# Side-chain choices for a nanobody against a DUF736 domain-containing protein

The starting design was a 119-residue nanobody (VHH) that sat against the strands and neighbouring loops of its target, a DUF736 domain-containing protein.

Target sequence: MADLINFIRFNDNGTLAGNIAALDFDFDITGEELNSTNPKAPVYRLYGVSPRGRKIEVGGIWRQTNQSGEEYLQLTAATPSRAFRANLGKFPGQDDDDLMTVIPWS

Starting nanobody: EVQLVESGGGVVQPGGSLRLSCAASPFQIIDDAAYWYRQAAGIERELIASIDNKVGGVYVDSVKGRFTISRDNSENTMYLQMNSLRAEDTGLYYCATAYVDSQELERVWGQGTLVTVSS

In silico complex, binder last:
């Protein structure tokens, strides 16, 4: 569906595509998996597309651990107005493990 | 501690050339995107060039054709070759990493190297 918002789809080749959106921004993103030994590096680097069609680094997806010791994925991205932070969760009503929802922090 | 150290700045006449270096430790710059910024007096820091593994150097219009970004993976060092320098190129030049902080979207920055273009 071409009109999904706030989602991430992971591809087989270590890339991803998705969208982040709020009342004050709405843009598509792509991403590339990093295999870095730096413990601060994200697991995916995220990119947006500028008005002239240029690939622009906007953020990343990091693996984090909650208070119970369980791992989760956090997306953080620069937007024109603010830093946008979100968790990735299961997409409702889907069996597709490659599709996740972007759940903004409140 | 992660460090970026720029070098190669100096005083040069219009039309001249300089080569800036950005030495990184312990990061390997080759595995991620890296950037050159400059800051003229009284102006916000501006991105002027970037490099990553998939697309070679990318430049803003004001420096395209005059500046060349490159890197040497074996030395963990990035370079900016600056030719045909103009007075408006005067400023403090910084190198920077890609984002390395999940909460504040911070980069690691060098201290900067000063380039002065004057007759």
């Amino acid at each position: 569906m071409a009109d999904l918002i706030n989602f991430i789809r992971f591809n087989d080749n270590g890339t991803l595509a998705g969208n982040i959106a709020a009342l004050d921004f709405d843009f598509d993103i792509t991403g590339e998996e990093l295999n870095s030994t730096n413990p601060k590096a994200p697991v995916y680097r995220l990119y947006g597309v500028s008005p002239r069609g240029r690939k622009i680094e906007v953020g990343g997806i990091w693996r984090q651990t909650n208070q119970s010791g369980e791992e989760y994925l956090q997306l953080t991205a620069a937007t024109p107005s603010r830093a946008f932070r979100a968790n990735l969760g299961k997409f409702p009503g889907q069996d597709d493990d490659d599709l996740m929802t972007v759940i903004p922090w409140s | 501690e992660v460090q970026l150290v720029e070098s190669g700045g100096g005083v040069v006449q219009p039309g001249g050339s300089l080569r800036l270096s950005c030495a990184a430790s312990p990061f390997q710059i080759i595995d991620d995107a890296a950037y050159w910024y400059r800051q003229a007096a009284g102006i916000e820091r501006e991105l002027i060039a970037s490099i990553d593994n998939k697309v070679g150097g990318v430049y803003v219009d004001s420096v395209k054709g005059r500046f060349t970004i490159s890197r040497d993976n074996s030395e963990n060092t990035m370079y900016l070759q600056m030719n045909s320098l103009r007075a408006e190129d005067t400023g403090l030049y910084y190198c920077a990493t890609a984002y390395v902080d999940s909460q504040e979207l911070e980069r690691v920055w060098g201290q900067g190297t000063l380039v002065t273009v004057s007759s």

Every structure and outcome here is a computed prediction, plausible but unverified by measurement. Numbering is sequential along each chain and follows no antibody scheme.

CDR3 supplied most of the interface, reaching from target Arg45 and Glu57 across Trp62 and Thr76 to Arg85. In CDR1, Phe27 lay against target Asn38, Asp32 paired with target Arg45, and Tyr35 hydrogen-bonded to target Glu57. Binder Lys54 in CDR2 formed a salt bridge with target Glu32, while framework Lys64 sat near the like charge of target Arg54.

Each trial was compared with the parent sequence, meaning the best design up to that point.

## 1. Y99G

Binder Tyr99, in CDR3, rested against target Glu57 and Val58 and made backbone hydrogen bonds to Arg45 and Glu57. With Y99G introduced, the predicted verdict for binding was severe impairment.

No reliable pose emerged, and the edit was dropped. Glycine keeps the backbone atoms needed for those hydrogen bonds, so the likely problem was lost side-chain packing together with a more flexible loop.

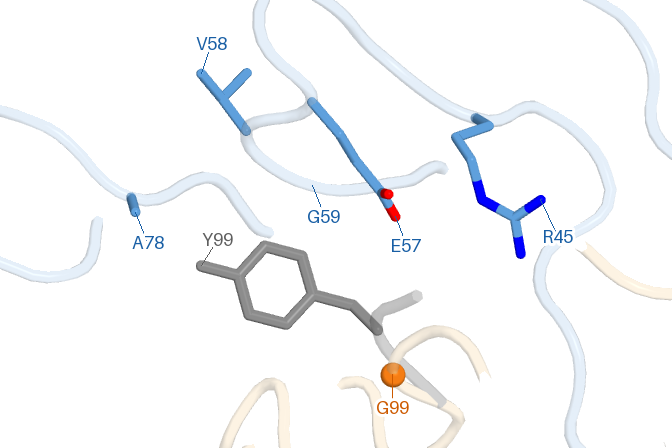
Y99G beside target Arg45, Glu57 and Val58, with the old side chain in gray, the new residue in orange and target residues in blue. Throughout, dashed lines are the polar contacts of just the one model drawn; the text follows the consensus of the predictions, so the two can differ.

## 2. S102G

Binder Ser102, further along CDR3, touched target Trp62, hydrogen-bonded to Gln64 and made backbone hydrogen bonds to Gln74 and Thr76. The modelled interaction between the target and the S102G variant suffered badly.

The nanobody could not be placed with confidence, so serine stayed. Its small hydroxyl side chain probably helped hold the backbone in position for the other bonds.

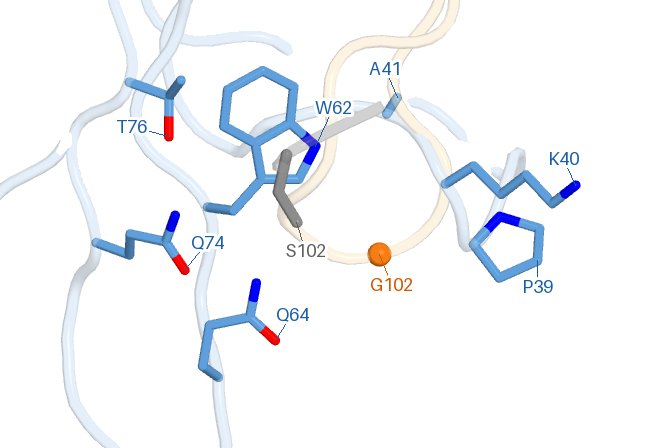
S102G, overlaid on the parent pose, near target Trp62, Gln64, Gln74 and Thr76.

## 3. L105Y

Binder Leu105, also in CDR3, lay over target Thr76, Ala77 and Ala78. Under L105Y, predicted affinity for the target went down sharply.

The binding geometry became uncertain, and leucine was kept. These small target side chains offer a largely nonpolar patch, where tyrosine's longer, rigid, hydroxyl-tipped side chain may have been hard to accommodate.

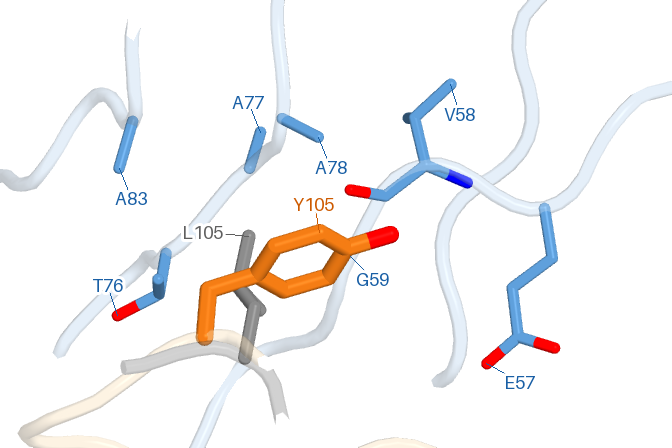
L105Y with target Thr76, Ala77, Ala78 and Ala83.

## 4. A98D

Binder Ala98, early in CDR3, sat against target Arg45. Relative to the parent sequence, the A98D variant greatly reduced computed binding.

There was no dependable pose, and the edit was discarded. An aspartate beside an arginine can look attractive, but target Glu57 was also nearby, and binder Asp32 already paired with that arginine. Crowding or charge repulsion could have outweighed any new attraction.

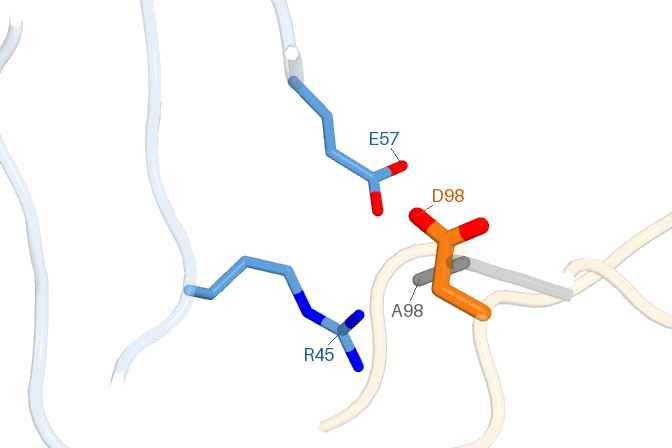
A98D, superimposed on the parent pose, beside target Arg45 and Glu57.

## 5. Y99I

This edit put isoleucine in place of binder Tyr99, which contacted target Glu57 and Val58 and made backbone bonds to Arg45 and Glu57. Once Y99I was introduced, the verdict for predicted binding was improvement.

Ile99 kept both backbone bonds and the packing against Glu57, and touched target Trp62 in place of Val58. Elsewhere, binder Phe27, Asp32 and Val100 gained contact with target Thr37, Leu34 and Lys40, respectively. A compact, branched hydrophobe may have let both loops settle closer. Y99I was carried forward.

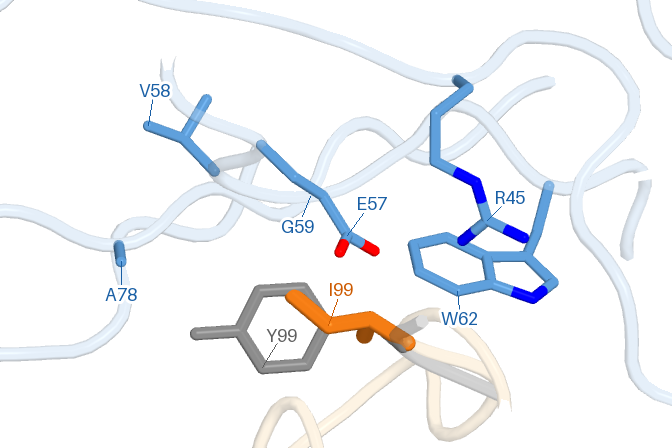
Y99I among target Arg45, Glu57, Val58 and Trp62.

## 6. I30S and E104T

Binder Ile30 in CDR1 had no persistent target contact, whereas Glu104 in CDR3 formed a salt bridge with target Arg85. The predicted interaction between the target and the I30S/E104T variant benefited.

Neither new residue made a lasting contact, so the contacts did not explain the gain, and neither edit could be credited separately. The salt bridge was evidently dispensable in this combination. Both edits joined Y99I in the parent sequence.

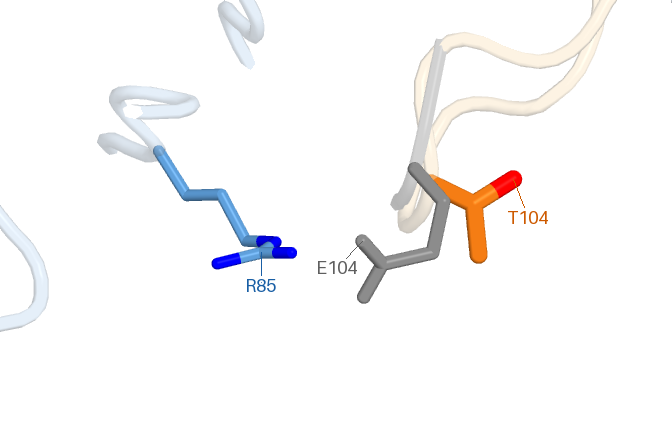
E104T beside target Arg85.

## 7. I99D

In the new parent sequence, binder Ile99 touched target Glu57, Val58 and Trp62, with backbone bonds to Arg45 and Glu57. Under I99D, expected affinity fell steeply.

The pose shifted, leaving Asp99 only grazing target Asn38 and Lys40. Binder Val100 picked up target Trp62 and binder Leu105 met target Gly59, but binder Gln28 and Asp31 lost their hold on the target loop at Ser36 and Thr37. A carboxylate was probably a poor substitute for hydrophobic packing so near Glu57. Isoleucine stayed.

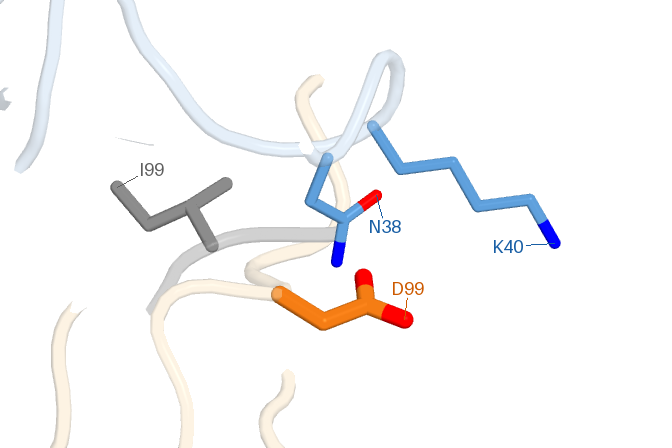
I99D near target Asn38 and Lys40, with the parent binder overlaid on the variant's pose.

## 8. F27Q and S102Y

Binder Phe27 leaned on target Asn38, while binder Ser102 touched target Trp62 and bonded to Gln64, Gln74 and Thr76. Compared with the parent sequence, the F27Q/S102Y variant cut predicted binding by a wide margin.

No convincing arrangement was found, and both edits were dropped. Tyrosine may have been too bulky for the serine site, although losing the aromatic ring at position 27 could also have mattered.

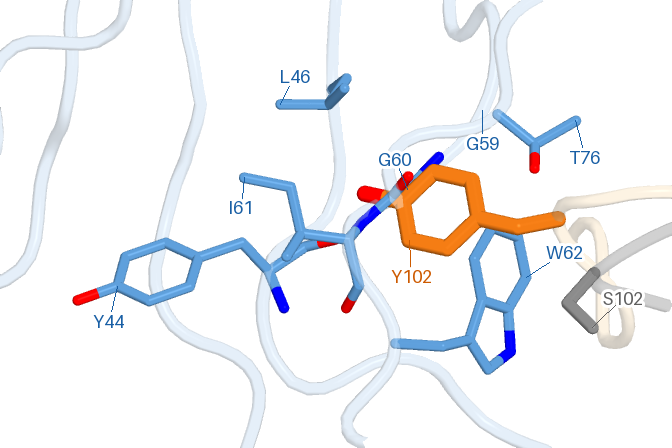
S102Y, placed on the parent pose, near target Gly59, Gly60, Trp62 and Thr76.

## 9. D52L

Binder Asp52, in CDR2, had no consistent partner on the target. With D52L introduced, the computed verdict was improved binding.

Leu52 nestled against target Tyr47 and Lys55, whose ring and long aliphatic stem probably suited a nonpolar neighbour. Binder Asn53 gained packing and a hydrogen bond with target Glu32, and binder Ala98 regained contact with target Arg45. Binder Gln28 and Asp31 lost their contacts around target Ser36 and Thr37, suggesting that these were not essential. D52L entered the parent sequence.

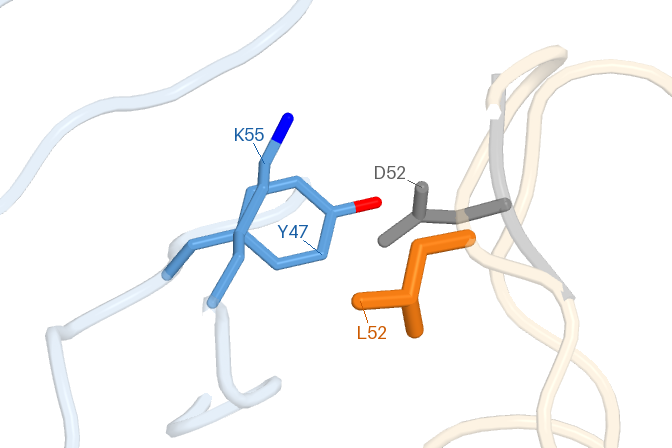
D52L beside target Tyr47 and Lys55, with the parent binder overlaid on the variant's pose.

## 10. I99L and R107D

Binder Ile99 lay against target Glu57 and Trp62 with its backbone bonds intact, and binder Arg107 in CDR3 formed a salt bridge to the same glutamate. The modelled interaction with the I99L/R107D variant suffered heavily.

The pose was unresolved, and neither edit was kept. Turning an attraction to Glu57 into a repulsion is a plausible cause, but leucine's different branching could have contributed too.

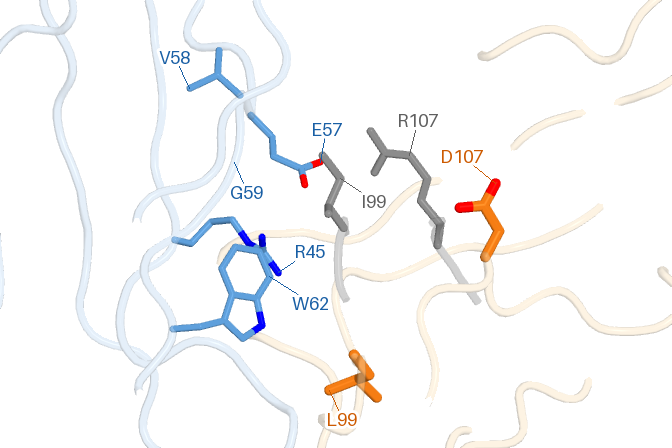
I99L and R107D, overlaid on the parent pose, with target Arg45, Glu57 and Trp62.

## 11. I99D

This edit recurred in a parent sequence that now carried Leu52. Binder Ile99 still touched target Glu57 and Trp62 and made backbone bonds to Arg45 and Glu57. Under I99D, computed affinity again dropped a long way.

This time no trustworthy pose remained, and the edit was rejected. The added CDR2 packing apparently could not compensate for an acidic residue at the centre of the interface.

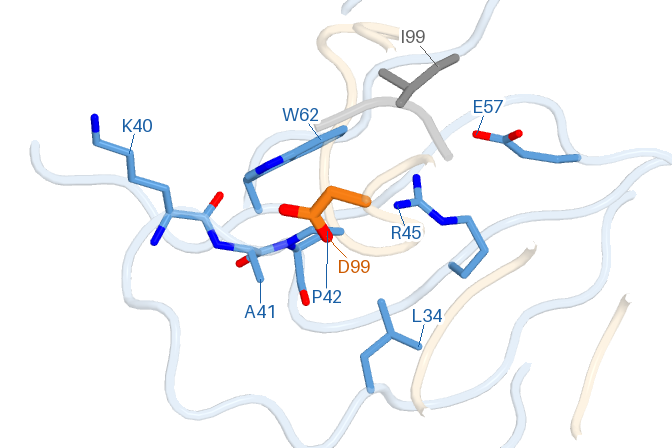
I99D, superimposed on the parent pose, near target Lys40, Arg45, Glu57 and Trp62.

## 12. D101P

Binder Asp101, in CDR3, made only glancing contact with target Trp62. Relative to the parent sequence, the D101P variant markedly reduced predicted binding.

The nanobody adopted a different pose, in which Pro101 had no stable target contact. Proline restricts backbone angles and removes an amide hydrogen, so it may have distorted the loop between binder Ile99 and Ser102. Aspartate was retained.

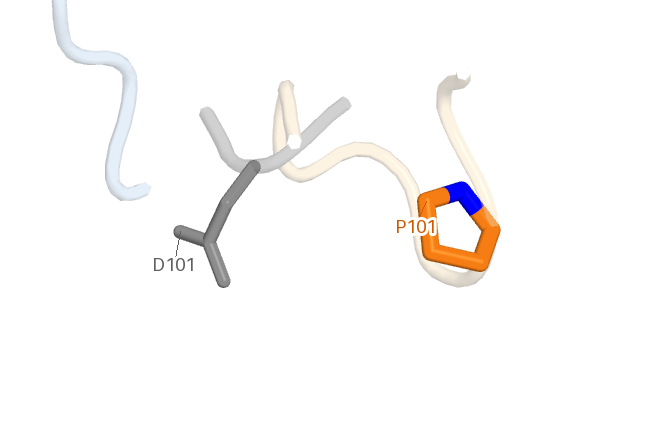
D101P, with the parent binder overlaid on the variant's pose and no target residue near enough to draw.

## 13. F27L and A98S

Binder Phe27 rested on target Thr37 and Asn38, and binder Ala98 on target Arg45. When F27L and A98S were introduced, the predicted verdict was a large impairment of binding.

The complex could not be modelled confidently, and the parent sequence stood. Leucine may have covered the target loop less well than a flat ring, or serine may have brought an unsatisfied hydroxyl into a tight space. The trial could not separate these possibilities.

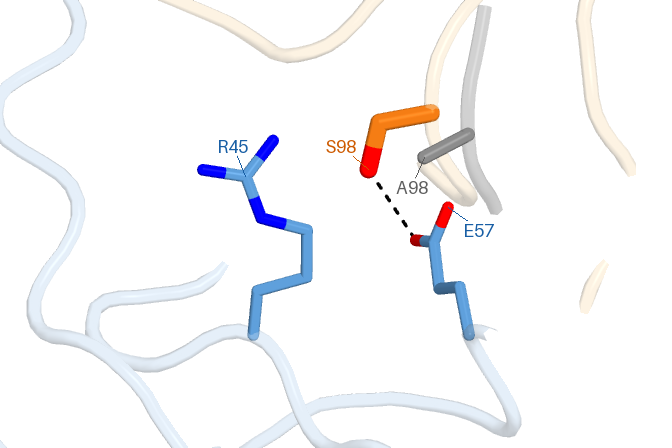
A98S beside target Arg45 and Glu57.

## 14. D32P and I99L

Binder Asp32 touched target Leu34 and formed a salt bridge with Arg45. Binder Ile99 made backbone bonds to that arginine and Glu57, and contacted Trp62. The expected interaction between the target and the D32P/I99L variant suffered greatly.

No clear pose emerged, and both edits were discarded. Proline removed the charge and may have bent CDR1. Because I99L again came with another edit, its own effect remained unknown.

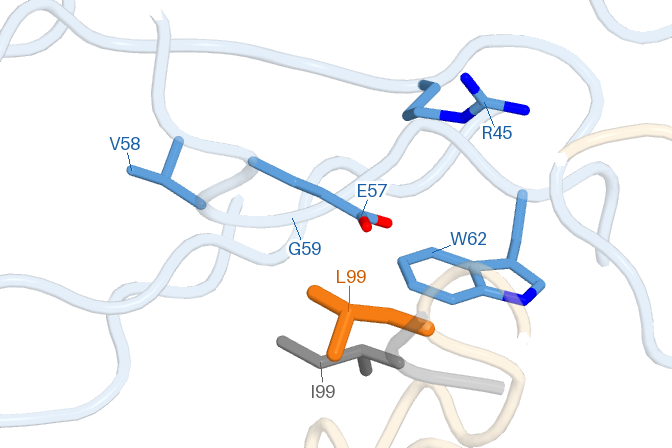
I99L among target Arg45, Glu57, Val58 and Trp62.

## 15. L105D

Binder Leu105 now covered target Thr76, Ala78 and Ala83. Under L105D, modelled affinity went down substantially.

The pose shifted, and Asp105 found no lasting partner. This patch presumably offered a carboxylate little in return for shedding water. Taken with L105Y, the result suggested a need for both nonpolar character and suitable shape, and leucine remained.

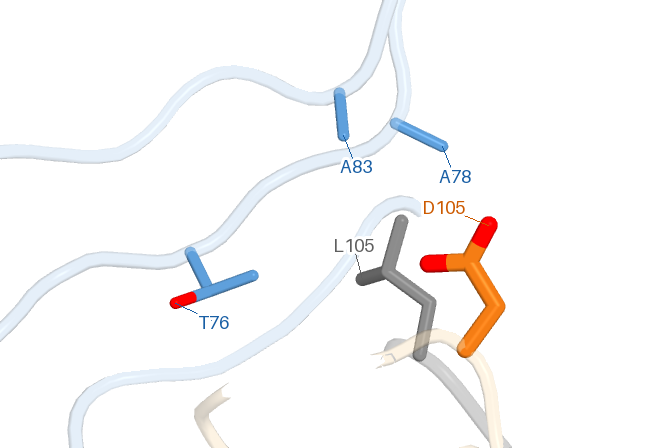
L105D with target Thr76, Ala78 and Ala83.

## 16. D32I

Binder Asp32, which contacted target Leu34 and paired with Arg45, was edited alone here. The D32I variant left predicted binding far below that of the parent sequence.

Its placement was uncertain, and aspartate was kept. Isoleucine could in principle pack against Leu34, but it cannot form a salt bridge, so the pairing with Arg45 was probably the more valuable contact.

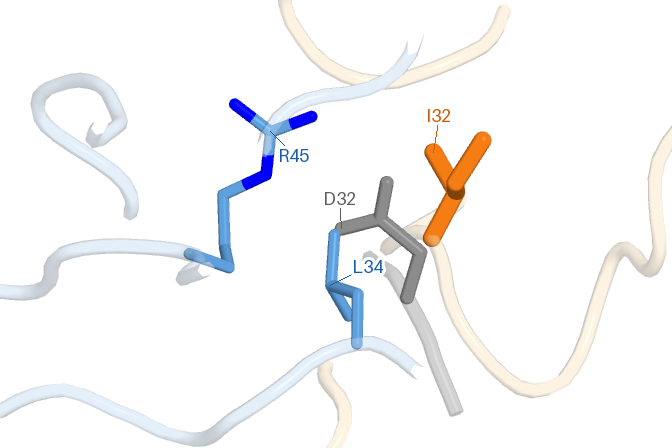
D32I, placed on the parent pose, beside target Leu34 and Arg45.

## 17. I99V and D101Y

Binder Ile99 engaged target Arg45, Glu57 and Trp62, while binder Asp101 just brushed the tryptophan. The computed interaction with the I99V/D101Y variant suffered severely.

No reliable pose was obtained, and neither edit was carried forward. Valine, one carbon smaller than isoleucine, may have left a gap, or the bulky tyrosine may have disturbed the loop. Neither was tested alone.

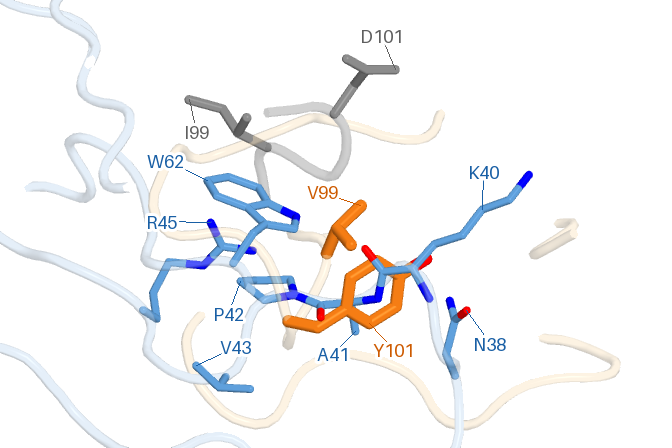
I99V and D101Y, overlaid on the parent pose, near target Asn38, Lys40, Arg45 and Trp62.

## What this target wants from a binder

The best design came from trial 9. It carried I30S, D52L, Y99I and E104T, had a confidently modelled interface, and was predicted to bind far better than the start.

Final nanobody: EVQLVESGGGVVQPGGSLRLSCAASPFQISDDAAYWYRQAAGIERELIASILNKVGGVYVDSVKGRFTISRDNSENTMYLQMNSLRAEDTGLYYCATAIVDSQTLERVWGQGTLVTVSS

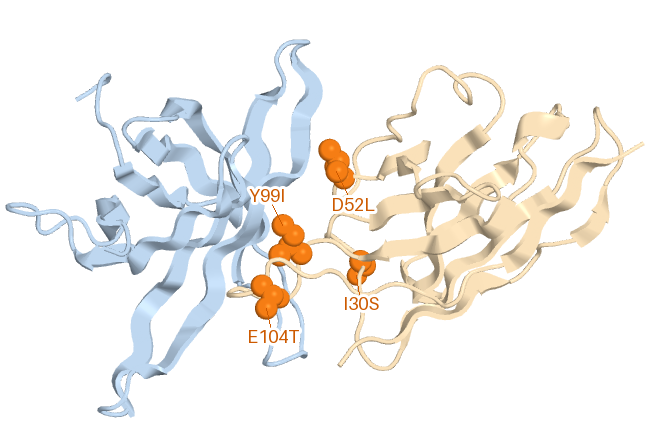
The whole final complex, with the target in pale blue, the binder in pale orange and side chains that differ from the start as orange spheres.

The predictions favored a CDR3 fitted closely to the target's strands. That meant a small alanine at binder position 98, isoleucine at 99 against target Glu57 and Trp62, a hydrogen-bonding serine at 102, and leucine at 105 over target Thr76, Ala78 and Ala83. In CDR2, they favored leucine at 52 against target Tyr47 and Lys55.

Around that packing, the preferred design kept complementary charges: binder Asp32 facing target Arg45, and binder Arg107 facing target Glu57. Support for Arg107, like that for the aromatic binder Phe27, was less direct because each was changed only alongside another edit. The salt bridge from binder position 104 to target Arg85 appeared optional.

The predictions argued against glycine at binder positions 99 and 102, aspartate at 98, 99 and 105, tyrosine at 105, and removal of the acid at 32. They also disfavored proline at 101, where a residue with little target contact probably still mattered to the shape of the loop.